An antibody Fv against bacterial ribosomal protein uL23

An asparagine in a loop just beyond a helix is the focus of this site on uL23, a protein of the large ribosomal subunit. Glutamates and a lysine lie around it. Every structure here is modelled, and every verdict on binding is a computed estimate rather than a measurement.

Target: MTTRAASEIVIGPLITERTYQLYTQGRYTFKVSARASKTEIKKALEEQYESQNIEVKKVNTVHMRGKTRRAFRRIGSGTVGKTTDWKKAIVTLGEGQKIEGLFGSV

Starting Fv: VH: QVQLQQSGAELVKPGASVKISCKASGYTFTRNIMNWVKQRPGKGLEWIGQIIPRRGDANYNGKFKGKATLTADKSSSTAYMQFSSLTSEDSAVYFCARLMKGQARVMEYWGQGTTLTVSS VL: DIQMTQTTSSLSASLGDRVSISCRASQDIDKFLNWYQQKPDGTVKLLIHYASKLQSGVPSRFSGSGFGTDYSLTITNLEQEDIATYFCQQAFPLSVTFGAGTKLEIK

Here is the predicted structure of the unmutated complex.
Amino acid sequence: MTTRAASEIVIGPLITERTYQLYTQGRYTFKVSARASKTEIKKALEEQYESQNIEVKKVNTVHMRGKTRRAFRRIGSGTVGKTTDWKKAIVTLGEGQKIEGLFGSV
Amino acid sequence: QVQLQQSGAELVKPGASVKISCKASGYTFTRNIMNWVKQRPGKGLEWIGQIIPRRGDANYNGKFKGKATLTADKSSSTAYMQFSSLTSEDSAVYFCARLMKGQARVMEYWGQGTTLTVSS
Amino acid sequence: DIQMTQTTSSLSASLGDRVSISCRASQDIDKFLNWYQQKPDGTVKLLIHYASKLQSGVPSRFSGSGFGTDYSLTITNLEQEDIATYFCQQAFPLSVTFGAGTKLEIK
Repeated sequence: MTTRAASEIVIGPLITERTYQLYTQGRYTFKVSARASKTEIKKALEEQYESQNIEVKKVNTVHMRGKTRRAFRRIGSGTVGKTTDWKKAIVTLGEGQKIEGLFGSV
Repeated sequence: QVQLQQSGAELVKPGASVKISCKASGYTFTRNIMNWVKQRPGKGLEWIGQIIPRRGDANYNGKFKGKATLTADKSSSTAYMQFSSLTSEDSAVYFCARLMKGQARVMEYWGQGTTLTVSS
Repeated sequence: DIQMTQTTSSLSASLGDRVSISCRASQDIDKFLNWYQQKPDGTVKLLIHYASKLQSGVPSRFSGSGFGTDYSLTITNLEQEDIATYFCQQAFPLSVTFGAGTKLEIK
């Protein structure tokens, strides 16, 4: 039937001062679906950046818990919402490979 | 043994159209990207664009947008490049070239070339 | 566009010599530089990608070096089969330009 679209698996690049340093070593950090496997993340990235002909060599993931949020709709409510869990994917490309357009797309 | 077999030489008149083929063998056609390159004596080599056979999408050098059309036929493992409104400036040898897996714009395997002559 | 300059259009050398072919980019291309060999019969072969990574099946007497804007292809122990035109090509990151080529002849 349908494979999950790359946009449903890969939410977007995670760009910080630390991840920029990893980028110079060919390691890219992405926010991905909490349910995504390493294999799904690899396939999704290779499909999303297919025109750049990338090859993902390695995927490391870190599970990130959803954060507790205060509900603003009712003052004085004890009701607390929680944001959706997600994964941080640290993706290694082969030497001499690069992904372009990360800072201009989400 | 990857092989890219291109169609034979073409002699055409200005204003005509031509379609050059590149038949691939020895690898999975739909999992690899095909590029096209123009070679004119004294003008060197120019990248025309690429076709992604799995998707049917093409990316073009802006110089060749509207001039060249890249397509692929998955069932025959054949990439095509069609030119329209030919002029003498289009006389050249044209190559198809398969990208190296995992590398943008690294042309690992090349076809033998197709000579196109546009003559009035 | 990134311009690729091979200032030497033709080079003549003897069997067994060591030669270097230069290629300069109009801006830093971060080692996204490939070398191709075109034999007199017109056939084209990738020799080196990413400035210095030698392709499988290419003799070890071929090597590439460089960074930034300045790159070179070096051939040691020249053999008759090395008669060819050598092209550099930048691949930074989503564009492609070629040098004009350097024709190598054995005298």

Numbering is sequential along each chain. Binder residues are labelled heavy or light, and unlabelled residues belong to the target.

In the starting design, the first lead, CDR-H3 hydrogen-bonds through its backbone to that asparagine, Asn53. CDR-H2 meets Glu50 and Ser51 on the helix, while the light chain covers the loop from Glu95 to Glu100.

1. Heavy Ile52→Arg, heavy Gln103→Asn and light Phe32→Tyr are together predicted to be strongly deleterious. No reliable pose emerges. Heavy Ile52 packs against Glu50 and Ser51 beside two binder arginines, so another may crowd the helix, though the other mutations could also be responsible.

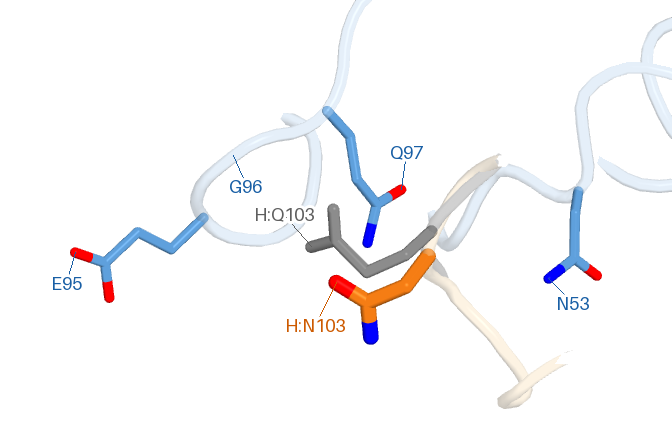
Heavy Gln103→Asn near Asn53 and Glu95, with the old side chain gray, the new one orange and target residues blue. The close-ups each come from a single predicted structure, whose polar contacts are dashed; the discussion ignores those that don't recur across predictions.

2. For heavy Arg105→Tyr, light Lys53→Gln and light Pro93→Gln, the prediction is strongly deleterious. The complex cannot be modelled with confidence. Neutral glutamine cannot keep the salt bridge from light Lys53 to Glu95, and the hydrogen bond from heavy Arg105 to the Ser51 backbone is also at risk.

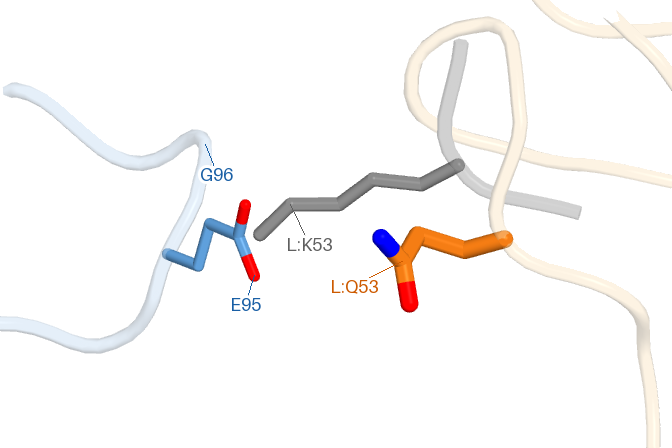
Light Lys53→Gln beside Glu95 and Gly96.

3. The variant with heavy Gln103→Glu, light Pro93→Lys and light Leu94→Met is predicted to be highly deleterious. Its placement is uncertain. Heavy Gln103 binds Asn53 through its backbone, which glutamate could also do, but a negative charge near Glu95 may be repelled.

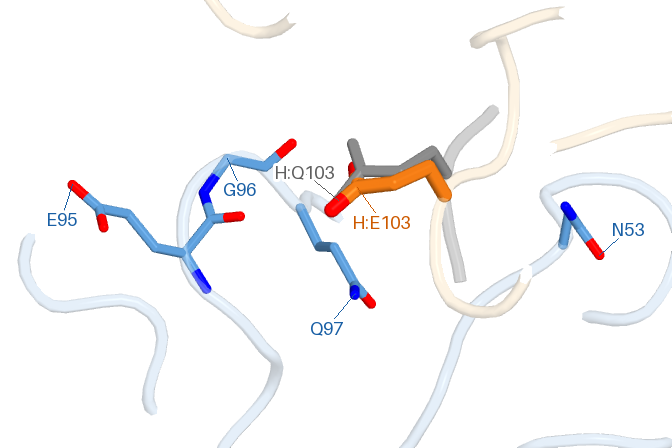
Heavy Gln103→Glu near Asn53 and Glu95, laid onto the earlier design's pose.

4. Combining heavy Arg54→Asn, light Phe32→Trp and light Tyr50→Trp has a strongly deleterious predicted effect. No dependable pose is found. A salt bridge to Glu50 is forfeited, and both original rings lie against Gly96, where larger indoles may not fit.

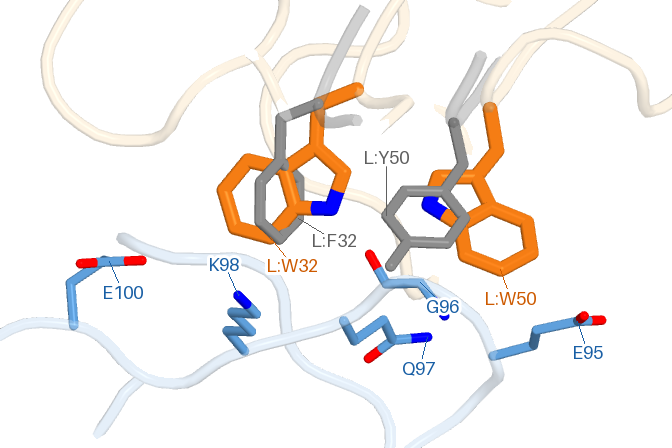
Light Phe32→Trp and light Tyr50→Trp along the loop from Glu95 to Glu100.

5. Heavy Arg55→Lys, heavy Asn59→Gly and light Leu94→Tyr are predicted to be deleterious. The lysine only grazes Glu47 and Glu50, whereas arginine formed a salt bridge with Glu50, suggesting that charge alone is insufficient. The glycine gives up a faint contact with Ser51, and the tyrosine keeps Glu100 but loses Gln52.

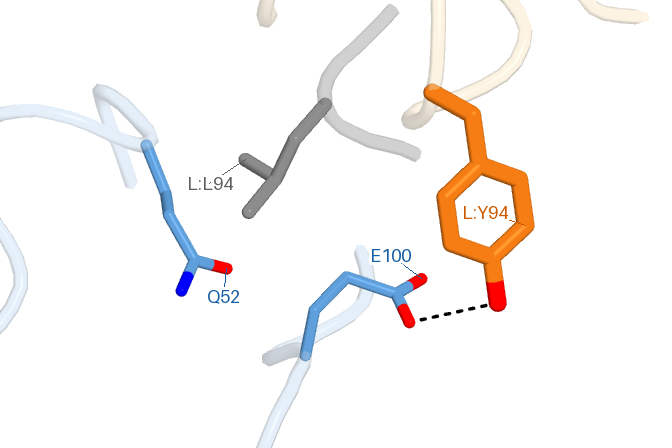
Light Leu94→Tyr beside Gln52 and Glu100.

6. With heavy Leu99→Asp, heavy Ala104→Leu and light Leu94→His, the predicted result is severely deleterious. The binder finds no convincing position. Heavy Leu99 rests on Asn53, and an aspartate there would probably be costly to strip of water.

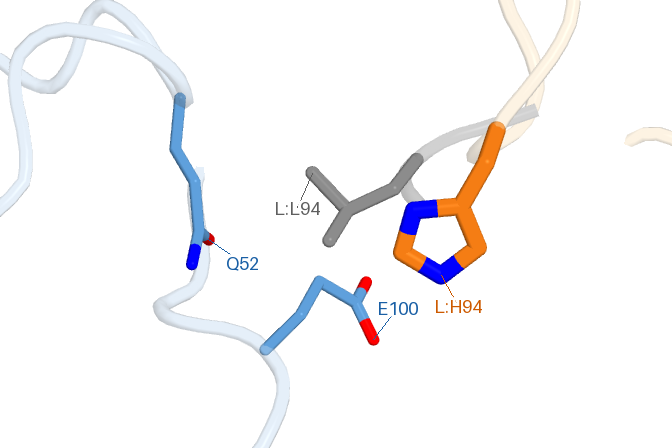
Light Leu94→His beside Gln52 and Glu100.

7. Heavy Arg55→Val, heavy Arg105→Lys and light Pro93→Trp make a variant predicted to be deleterious. The new contacts are uncertain, but valine cannot form a salt bridge with Glu50, and tryptophan adds bulk where proline meets Glu100.

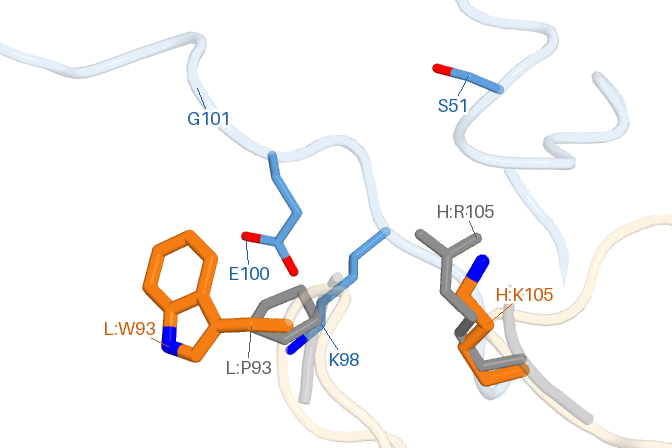
Light Pro93→Trp and heavy Arg105→Lys near Ser51, Lys98 and Glu100.

8. Heavy Ile52→Val, light Pro93→Gly and light Ser95→Pro are predicted to be neutral, and are not kept. Valine, also β-branched, preserves the packing on Glu50 and Ser51. Neither new light residue holds a steady contact. Heavy Arg105 trades Ser51 for a salt bridge with Glu100 while light Asp30 loses its bridge to Lys98, so gains and losses may cancel.

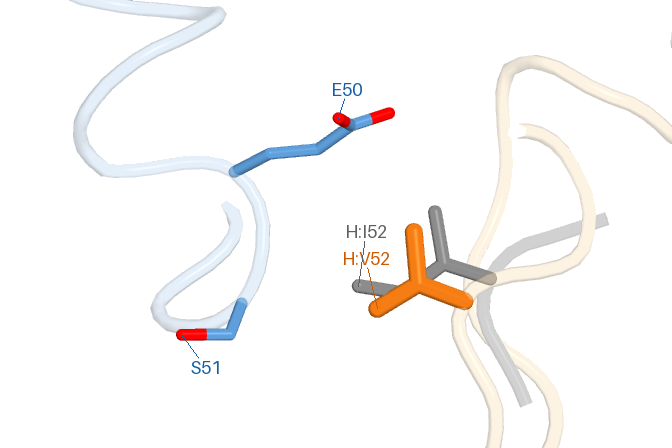
Heavy Ile52→Val beside Glu50 and Ser51.

9. Heavy Gly102→Lys, heavy Gln103→Lys and light Phe92→Tyr are predicted to be beneficial, and this variant becomes the current lead. Both lysines retain backbone bonding to Asn53. Heavy Lys102 adds a salt bridge with Glu55, and heavy Lys103 donates a hydrogen bond to the Glu95 backbone. Light Tyr92 packs on Lys98 and Glu100, where phenylalanine only brushed Lys98. Heavy Ala104 also gains a backbone bond with Gly96, although light Asp30 releases Lys98. No single mutation can be credited.

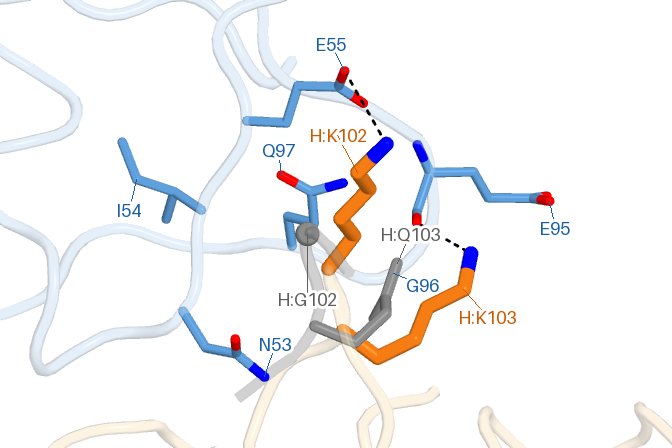
Heavy Gln103→Lys and heavy Gly102→Lys among Asn53, Glu55, Glu95 and Gln97.

10. Against the current lead, heavy Ala104→Leu, light Pro93→Leu and light Leu94→Arg are predicted to be deleterious. Light Arg94 gains a salt bridge with Glu100, and heavy Leu104 packs on Gln52 and Lys98. However, light Leu93 loses most of proline's contact with those three residues, and light Tyr92 leaves Glu100. The lost packing may outweigh the gains.

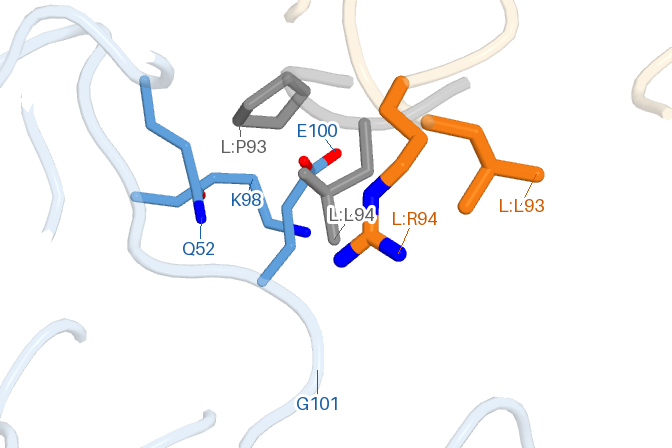
Light Leu94→Arg and light Pro93→Leu near Gln52, Lys98 and Glu100.

11. A strongly deleterious effect is predicted for heavy Ile52→Leu, heavy Lys103→Leu and light Tyr92→Phe. No trustworthy pose remains. These mutations remove the amine that bonds to the Glu95 backbone, reshape the side chain on the helix and take the hydroxyl from the ring against Lys98.

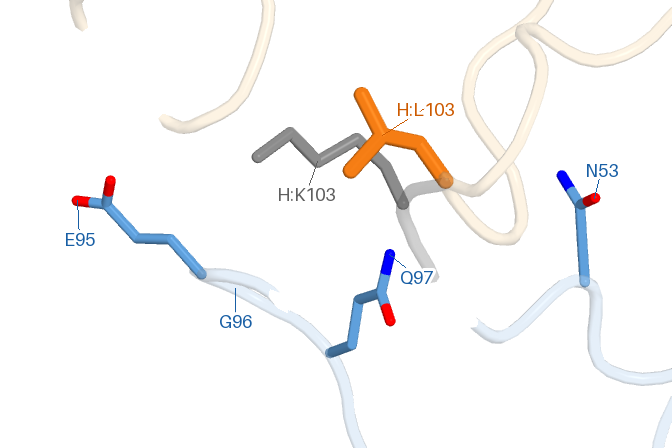
Heavy Lys103→Leu near Asn53 and Glu95.

12. Heavy Gln50→Asn, heavy Leu99→Thr and heavy Lys101→Tyr are predicted to be highly deleterious. The docking is unresolved. Asparagine may be too short to reach the Ser51 backbone as glutamine does. The other two positions only skim Asn53 in the current lead, so contacts say little about their part.

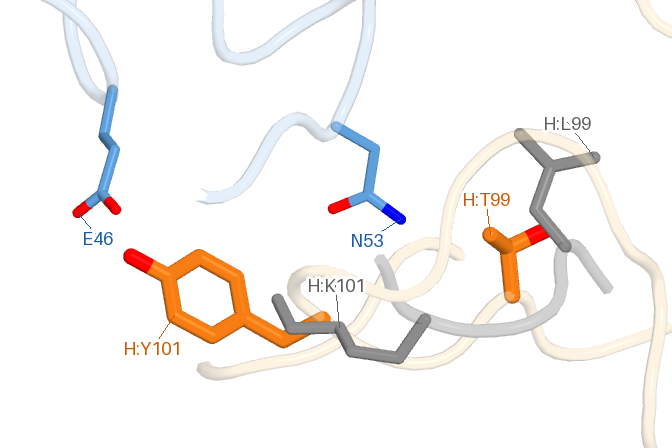
Heavy Lys101→Tyr and heavy Leu99→Thr near Glu46 and Asn53.

13. Introducing heavy Gln50→Tyr, heavy Lys102→Gln and heavy Lys103→Gln is predicted to be strongly deleterious. The model settles on no clear pose. A ring replaces the amide that bonds to Ser51, and CDR-H3 loses positive charge near Glu55 and Glu95. Either change could contribute.

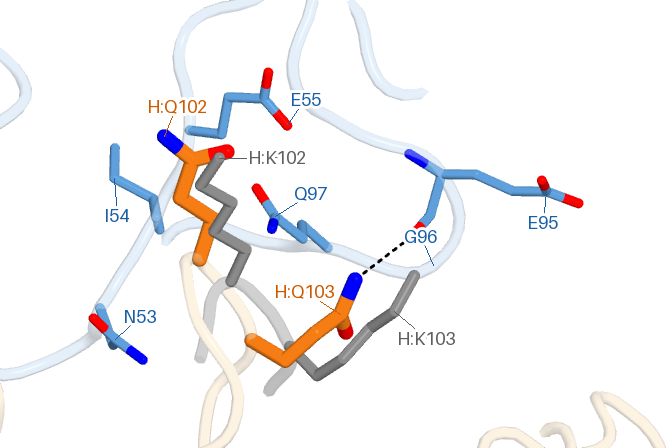
Heavy Lys102→Gln and heavy Lys103→Gln among Asn53, Glu55 and Glu95.

14. For heavy Arg55→Phe, heavy Lys101→Gly and light Lys53→Ser, the forecast is severely deleterious. The binder cannot be placed reliably. Salt bridges to Glu50 and Glu95 are removed together, probably weakening its hold on both sides of the site.

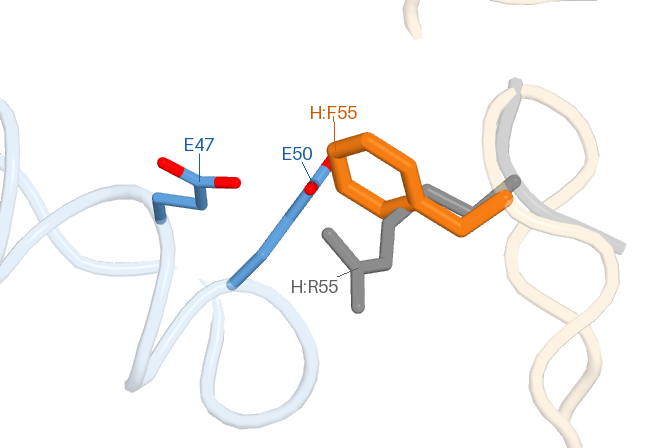
Heavy Arg55→Phe near Glu47 and Glu50, laid onto the earlier design's pose.

15. Heavy Lys102→Gly, light Pro93→Lys and light Leu94→Met are predicted to be beneficial, and give the new current lead. The restored glycine loses the Glu55 salt bridge but still bonds to Asn53 and Gln97. Light Met94 packs on Ser51 rather than Gln52 and keeps its backbone bond to Glu100, which light Lys93 scarcely touches. Heavy Leu99 regains its packing on Asn53, and light Tyr92 gains a backbone bond to Lys98. The same light mutations appear in variant 3, so their effect seems to depend on context, here heavy Lys103 and light Tyr92.

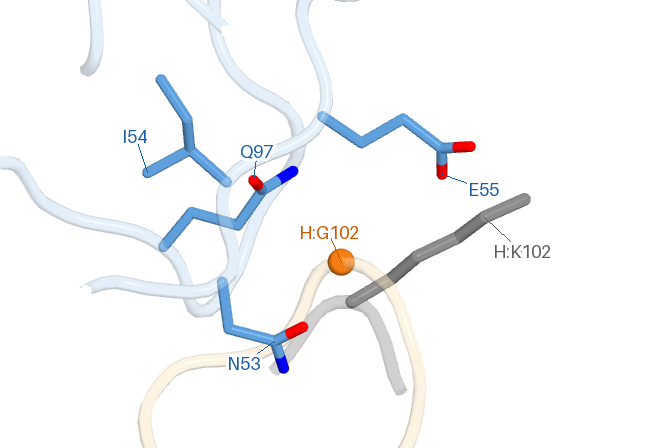
Heavy Lys102→Gly near Asn53, Glu55 and Gln97.

16. Heavy Leu99→Gln, heavy Met100→Thr and heavy Lys103→Arg together have a strongly deleterious predicted effect. The threonine keeps the backbone bond to Asn53, but the glutamine hardly touches that residue. The arginine loses lysine's bonds to Asn53 and Glu95, and heavy Ala104 releases Gly96. Conserving the charge is apparently not enough to keep this loop seated.

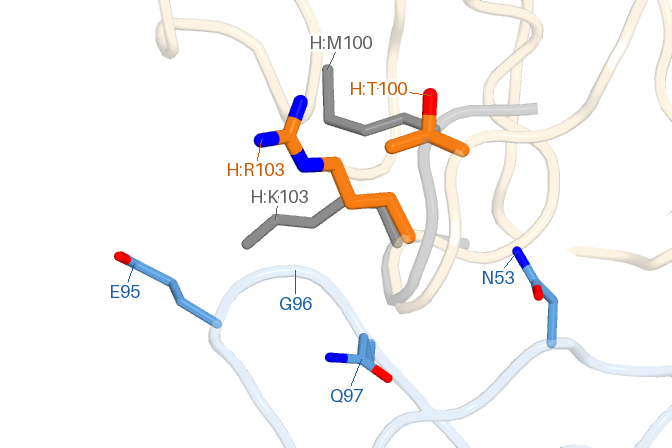
Heavy Lys103→Arg and heavy Met100→Thr near Asn53, Glu95 and Gly96.

17. Heavy Arg54→Asn, heavy Ala104→Ile and light Phe32→Leu are predicted to be highly deleterious. No credible pose results. The variant gives up a Glu50 salt bridge and the flat ring covering Gly96 to Lys98, and adds bulk where the CDR-H3 backbone meets Gly96.

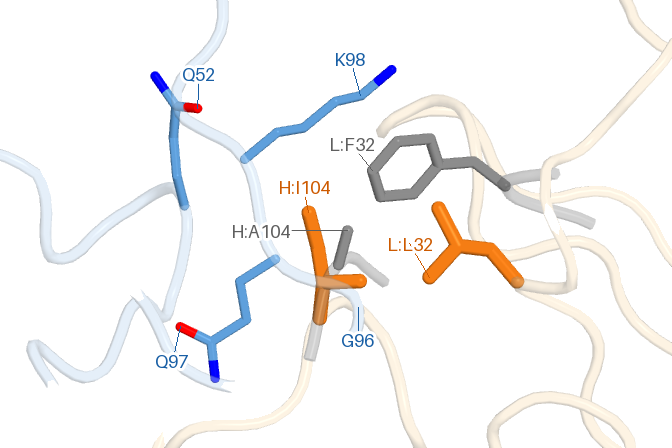
Light Phe32→Leu and heavy Ala104→Ile near Gln52, Gly96 and Lys98.

Variant 15 is the best design overall, carrying heavy Gln103→Lys, light Phe92→Tyr, light Pro93→Lys and light Leu94→Met. It is predicted to bind far better than the start, with moderate confidence in the interface.

Final Fv: VH: QVQLQQSGAELVKPGASVKISCKASGYTFTRNIMNWVKQRPGKGLEWIGQIIPRRGDANYNGKFKGKATLTADKSSSTAYMQFSSLTSEDSAVYFCARLMKGKARVMEYWGQGTTLTVSS VL: DIQMTQTTSSLSASLGDRVSISCRASQDIDKFLNWYQQKPDGTVKLLIHYASKLQSGVPSRFSGSGFGTDYSLTITNLEQEDIATYFCQQAYKMSVTFGAGTKLEIK

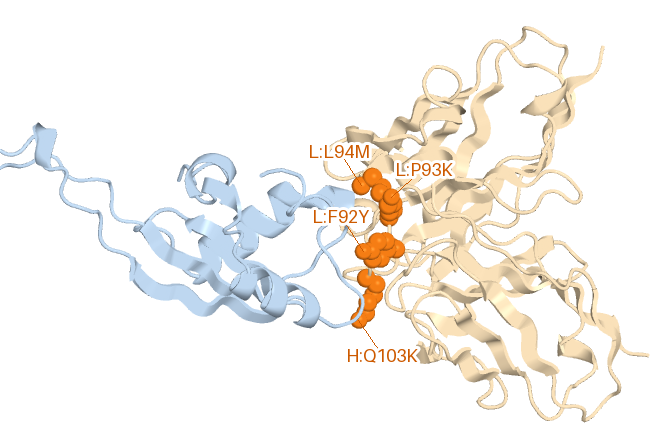
The final complex, with the target pale blue, the binder pale orange and side chains that differ from the start as orange spheres.

Because the mutations come in groups, preferences at single positions remain inferences. The predictions favor a CDR-H3 whose backbone bonds to Asn53, Gly96 and Gln97, with heavy Leu99 for packing, small residues at heavy 102 and 104, and heavy Lys103 reaching the Glu95 backbone. On the helix, they favor heavy Arg54 and Arg55 against Glu50, the long amide of heavy Gln50 at Ser51, and isoleucine or valine at heavy 52. Along the loop from Glu95 to Glu100, they favor the rings of light Phe32, Tyr50 and Tyr92, a flexible hydrophobic residue at light 94, and salt bridges from light Lys53 to Glu95 and heavy Arg105 to Glu100.

The predictions argue against acidic residues in CDR-H3, larger rings over Gly96 and removal of the charges facing Glu50 and Glu95. Lysine and arginine should not be assumed interchangeable, and an extra salt bridge is no guarantee of better predicted binding.